# Designing a minibinder against FabG

This site on FabG, a short-chain dehydrogenase/reductase, posed a mixed chemical problem. Its strand edges needed partners for their backbone hydrogen bonds, while the aliphatic side chains around them needed nonpolar cover.

Target sequence: MGARGLAVPAEIVDEQGPKYIAERAVKVFGRIDILVNNAGVYPTVAILDTELKSWRDMIAINVTAPFLMAKAVLPQMIEQGFGNIFNVSSGSALTYTEGHVGYATSKSALNTFSAFLAEEVRANGIAVNAWMPGLIQTDMNDYHGAEPSVVVPSVMWALAQTPDTFTGQVVRLRAFGDTWGPKA

Starting binder: MTPIERVLEAMLRASLEPSDSLRSLVVIVEYESASGERVTRIIKQPETESFLRDLREIFGDDLEVVPA

Structure prediction before any mutation:
Amino acid sequence: MGARGLAVPAEIVDEQGPKYIAERAVKVFGRIDILVNNAGVYPTVAILDTELKSWRDMIAINVTAPFLMAKAVLPQMIEQGFGNIFNVSSGSALTYTEGHVGYATSKSALNTFSAFLAEEVRANGIAVNAWMPGLIQTDMNDYHGAEPSVVVPSVMWALAQTPDTFTGQVVRLRAFGDTWGPKA
Amino acid sequence: MTPIERVLEAMLRASLEPSDSLRSLVVIVEYESASGERVTRIIKQPETESFLRDLREIFGDDLEVVPA
């Protein structure tokens, strides 16, 4: 199977980086089918210890960047009549986690962005969904949580969906196969 | 695992690494789906050395890294 990768270092919290990325994707590959918005985990910080810069950074990377990336790719997806935007959120948007006021705020905003955008673009053949993983096994958490090989099938399933089958959803990983997924 | 599944696994692994940069490493992957259609995927990820290292291992000579 012929797979090619193009890695683009970019600043994506202003308009120029995302626009450049979308232009490169179209120039090199002729289309844009899927956007995955993922972000790193921020430290646990009590509200009185949260510096304004840290707060702003959480909004920038978790809300503004997905917005700018979506804005950059949507013209191409709309022209194609096909697209899938997948937003990696967090259960902290819905369930209290100590020290996550800023993080949870940003992910709750991402969930709302995702649901509203989905309605705006469904007639254009574009699905938009938010996915809230629980704890996933990595070397950062000493492999506590779900293995990536169990998690990846849920992501692959969501990426194969269209507005007619699955859009506008905010779902938890742990409910895959129950309230959403192949036999939901 | 297919290359795209390995990229997703690398993405999930890297998502827990600390980063104080607003820069991202955006990976654009073209691959053929099970139905034979070519699919272009954009993955936005915080820029980390571990993610870039994993991409080089997955793609080898089929990875191009665009200069900043």

The 68-residue binder paired its first and third strands with the target's N-terminal stretch, and its second strand with the target's Asp33 to Asn38. Its first helix lay against the target's Val152 and Met156. All structures and effects described here were computed, and real binding may differ.

## The helices and the strand pairing

For E9K+F59N, the affinity prediction pointed down. Binder Glu9 had rested against target Pro148, which lysine only grazed. Binder Phe59 had covered target Ala3, Arg4 and Gly5, whereas asparagine offered a hydrogen bond to the Ala3 backbone. Losing the aromatic cover may have mattered, but neither replacement was tested alone. The starting design remained the current lead.

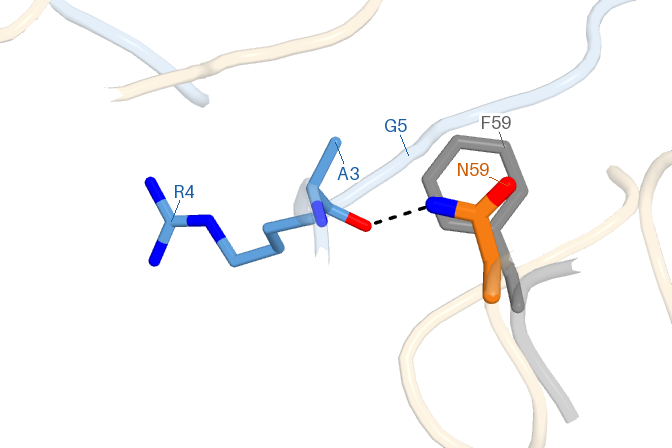
F59N beside target Ala3, Arg4 and Gly5, with the old side chain in gray, the new one in orange and target residues in blue. These views use one predicted model apiece and draw its polar contacts as dashes; the text follows the consensus of the predictions, so the two can differ.

V26D was predicted to be favorable for binding and became the current lead. Like valine, this first-strand aspartate paired with the backbone of target Val8 and touched target Ile21. The differences lay elsewhere: binder Leu22 gained a backbone hydrogen bond and packing with target Ile12, and binder Ile28 reached Ile21, while binder Lys44 lost contacts with target Asn37 and Asn38. The strand may have settled differently without the branched valine.

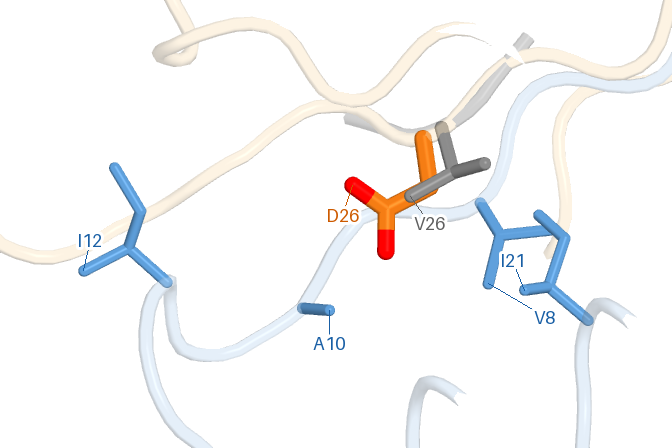
V26D with target Val8, Ala10, Ile12 and Ile21.

With R38K+E64Q in place, the binder was expected to hold the target more loosely, so the lead stayed. In the binder's second strand, Arg38 had hydrogen-bonded to the backbone of target Gly2; lysine merely brushed target Arg31 and Asp33. In its third strand, Gln64 kept the glutamate's backbone bonds to target Gly5 and Ala7. The lost hydrogen bond or the lost negative charge could have been responsible.

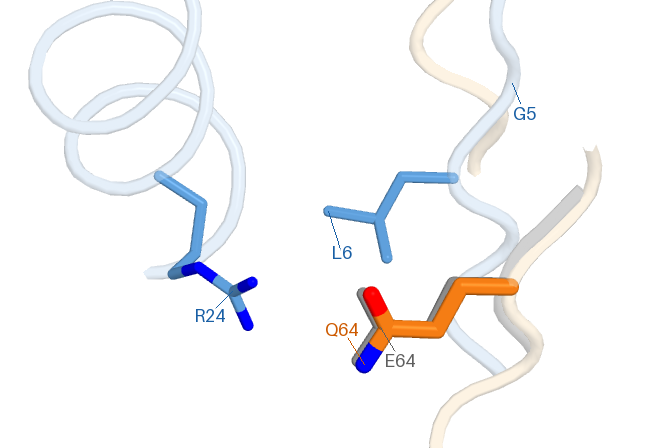
E64Q with target Gly5, Leu6 and Arg24.

The computed consequence of V27K+D62L was a large loss in complex formation, and the pair was dropped. Binder Val27 had touched target Ala7 from the first strand, and binder Asp62 had made a backbone bond to target Gly5 from a loop. The model could not place this variant reliably, so there were no new contacts to interpret.

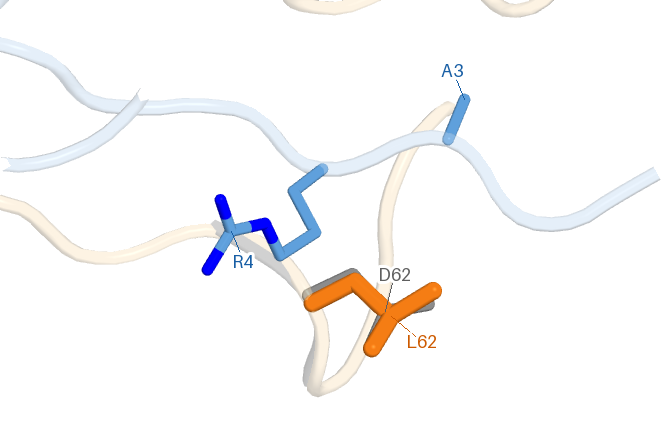
D62L with target Ala3 and Arg4.

## The first strand and its approach loop

Variant L22N+E32W came out as affinity-lowering in the prediction and was set aside. In the binder's loop, Leu22 had nestled among target Ile12, Asp57 and Ile61; asparagine retained only the backbone bond to Ile12. Binder Glu32 had lacked a steady partner, and tryptophan there reached target Met1. That peripheral contact may have been poor compensation for uncovering the isoleucines.

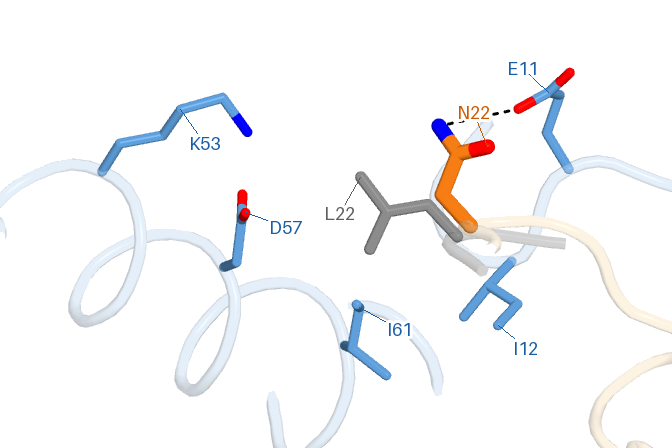
L22N with target Ile12, Asp57 and Ile61.

S24I was predicted to weaken binding greatly and was not kept. Binder Ser24, at the start of the first strand, had bonded to the backbone of target Ala10 and touched target Ile12. Isoleucine did both and also leaned on Ala10, but binder Leu22 lost its backbone bond to Ile12 and binder Arg23 left Ala10. The larger side chain may have crowded this junction.

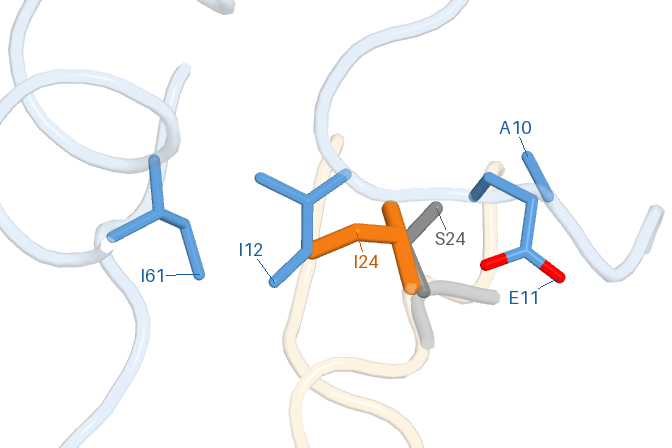
S24I with target Ala10, Glu11, Ile12 and Ile61.

## The second and third strands, and position 26

Predicted affinity fell with R38E+E64G, leaving the lead unchanged. Glutamate at binder position 38 gave up the hydrogen bond to target Gly2 and made only a glancing contact with the like-charged target Asp33. Binder Gly64 preserved the backbone pairing but had no side chain to lay against target Leu6. Either loss could have contributed.

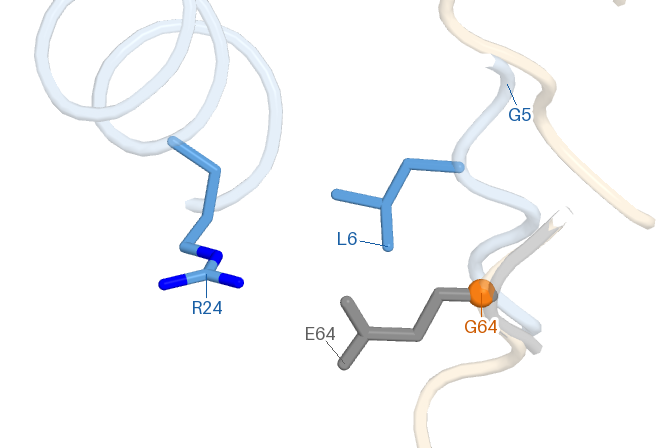
E64G with target Gly5, Leu6 and Arg24.

D26T was modelled as unfavorable for binding, so aspartate stayed. Threonine kept the contacts with target Val8 and Ile21, but binder Leu22 let go of target Ile12 and binder Ile28 let go of Ile21, undoing the gains seen with V26D. Threonine and valine both branch at the beta carbon, which suggested that shape mattered here.

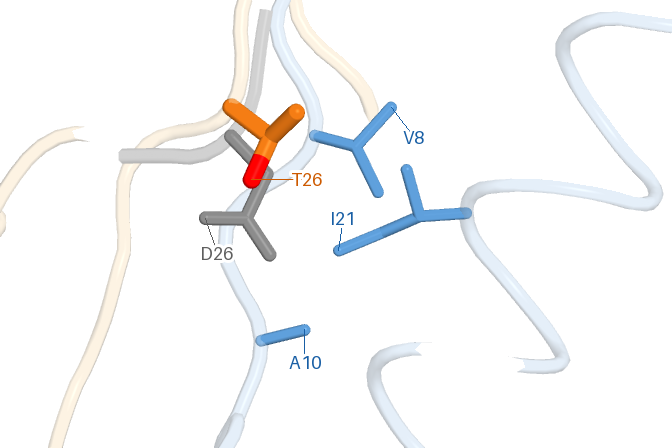
D26T with target Val8, Ala10 and Ile21.

Carrying E64L, the binder was predicted to bind less tightly, and the lead held. Leucine matched the glutamate's backbone bonds and its contact with target Leu6, so those contacts did not explain the decline. Every variant that removed this charge had fared worse. Attraction to target Arg24 was a plausible reason, although the salt bridge seen in the starting design was not steady in the current lead.

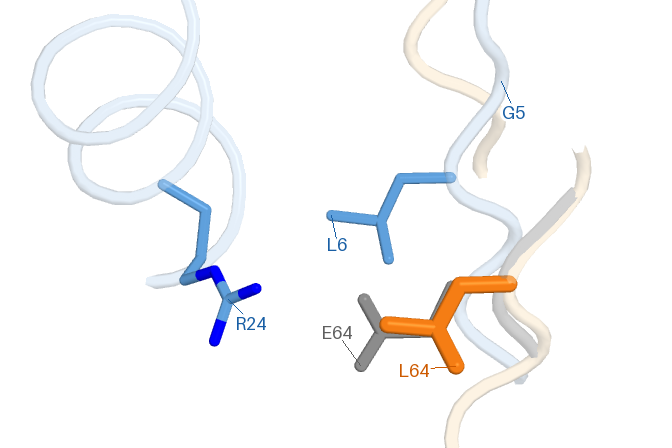
E64L with target Gly5, Leu6 and Arg24.

## The approach loop and the first helix

L22Y made essentially no difference to predicted complex formation, and leucine was retained. Tyrosine kept the backbone bond to target Ile12 and the packing against target Asp57 and Ile61. It gave up packing against Ile12 but added a hydrogen bond to Asp57, apparently an even exchange.

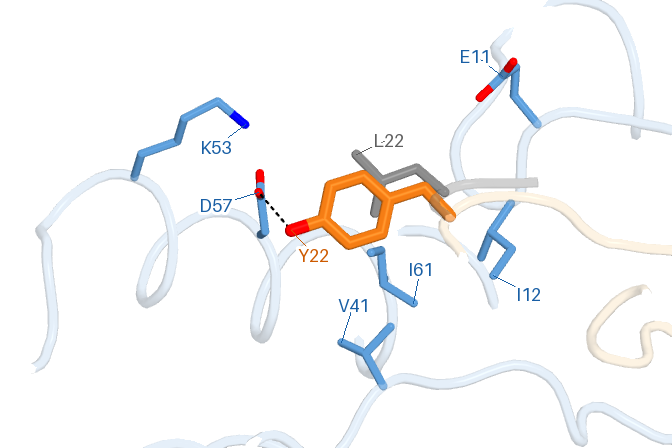
L22Y with target Ile12, Asp57 and Ile61.

Variant E5K+R13L was computed to lower affinity and was not adopted. On the binder's first helix, Lys5 met target Val152 and Met156 as glutamate had, and Leu13 met target Pro148 as arginine had. Binder Arg23 lost touch with target Ala10, but the contacts offered no clear explanation.

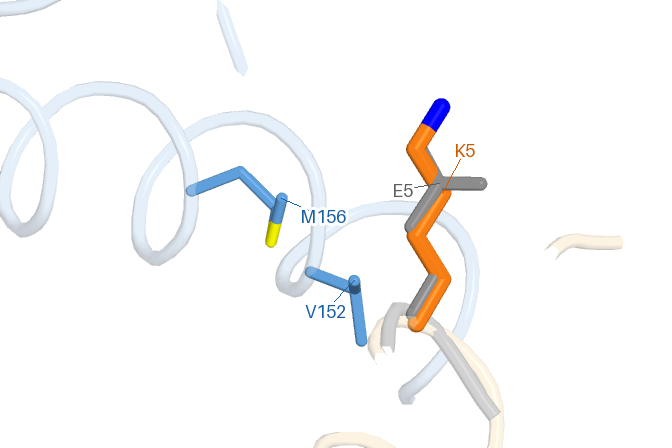
E5K with target Val152 and Met156.

## The paired strands

S24M weakened binding in the model, and the lead was unchanged. Methionine kept the serine's contacts with target Ala10 and Ile12, while binder Arg23 withdrew from Ala10 and binder Lys44 from Ile12. The penalty was milder than with isoleucine, perhaps because an unbranched chain could bend away.

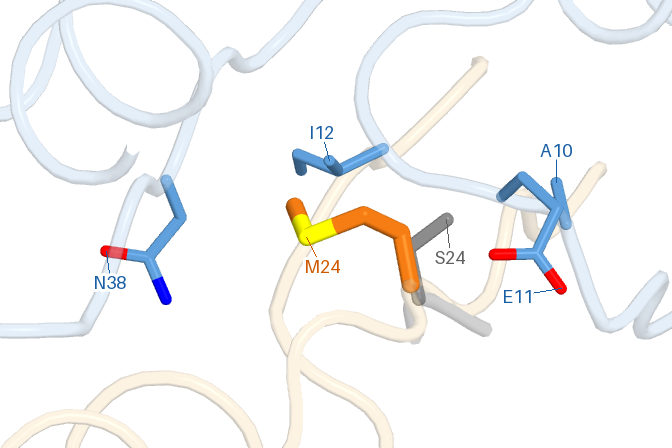
S24M with target Ala10, Glu11, Ile12 and Asn38.

For S24P+R41I, predicted affinity rose sharply, and this variant became the current lead, with Asp26 carried forward. Binder Pro24 kept the backbone bond to target Ala10 and widened its packing from Ile12 to include Ala10 and Glu11. Its compact ring may have fixed the backbone without the reach of isoleucine or methionine. In the second strand, binder Arg41 had touched target Ile34, and isoleucine covered both Ile34 and Val36, a good nonpolar match. The credit could not be divided between the replacements. Binder Leu22 again lost its backbone bond to target Ile12, so that bond was evidently dispensable.

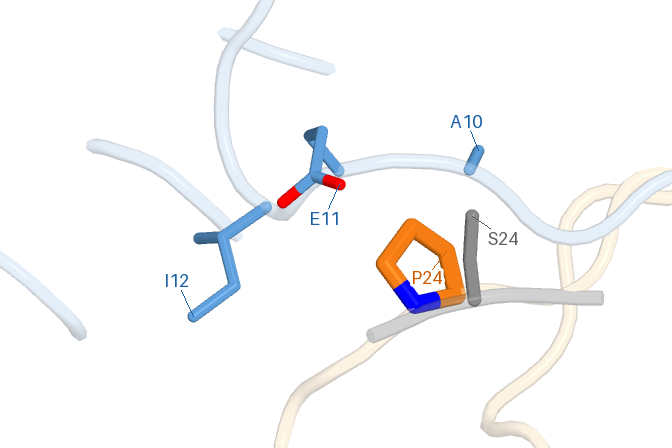
S24P with target Ala10, Glu11 and Ile12.

D26G+P46F was predicted to be roughly neutral for binding and was not carried forward. Binder Gly26 still paired with target Val8 but no longer touched Ile21. At the end of the second strand, binder Phe46 extended the proline's contact with target Ala39 to Gly40 and Val41. A loss and a gain may have cancelled, or both may have mattered little.

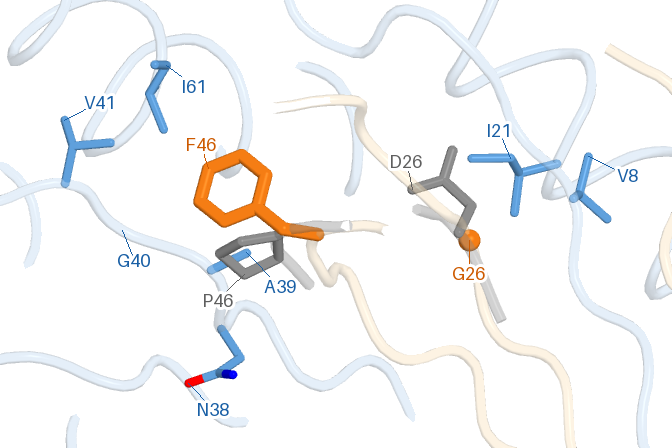
D26G+P46F with target Val8, Ile21, Ala39, Gly40 and Val41.

## The first helix against the target's helical face

Once L8Y+E9L was introduced, the binder was expected to bind more weakly, and the lead stood. Binder Tyr8 occupied the leucine's place against target Val155, Met156 and Leu159, and binder Leu9 kept the glutamate's contacts with target Pro148 and Val152. Those unchanged partners left the outcome unexplained, though a bulky ring bearing a hydroxyl may have suited the aliphatic patch poorly.

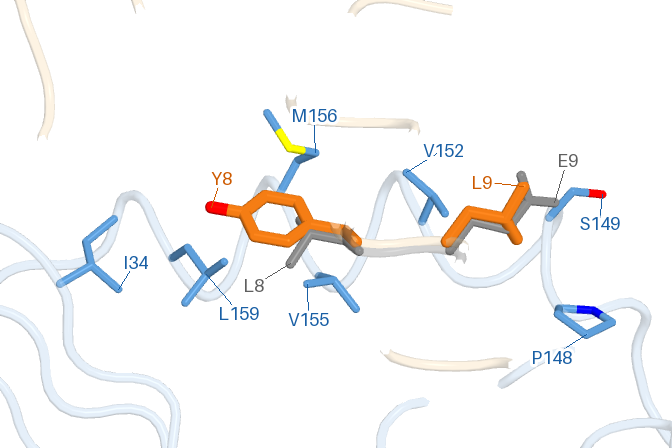
L8Y+E9L with target Pro148, Val152, Val155, Met156 and Leu159.

## What the target wants

The best design overall combined S24P+V26D+R41I. It was predicted to bind far better than the starting design, and its interface was modelled with confidence.

Final binder: MTPIERVLEAMLRASLEPSDSLRPLDVIVEYESASGERVTIIIKQPETESFLRDLREIFGDDLEVVPA

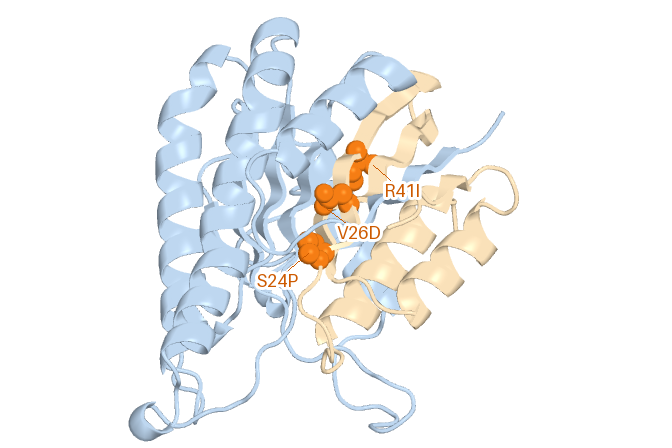
The final complex, with the target in pale blue, the binder in pale orange and the side chains that differ from the start as orange spheres.

The predictions favored a framework of backbone pairing. Binder positions 24, 26, 28 and 30 ran along one side of the target's Arg4 to Ala10, with 62, 64 and 66 on the other, while 40, 42 and 44 paired with target Asp33 to Asn38. Binder Ile28 and Ile42 covered target Ile21 and Ala25, and binder Leu8 and Leu12 met the nonpolar surface running from target Trp131 to Leu159. Of these four nonpolar residues, only Leu8 was ever varied.

Among the side chains tested, the predictions favored proline at binder position 24 together with isoleucine at 41, aspartate over valine or threonine at 26, leucine or tyrosine at 22, and glutamate at 64. Keeping binder Glu5, Leu8, Glu9, Arg13, Arg38 and Phe59 also looked prudent, though that evidence came only from paired replacements. The clearest things to avoid were isoleucine or methionine at 24 and the V27K+D62L combination. Added hydrophobicity was no general remedy: in the predictions, its value depended on where the side chain sat and what shape it had.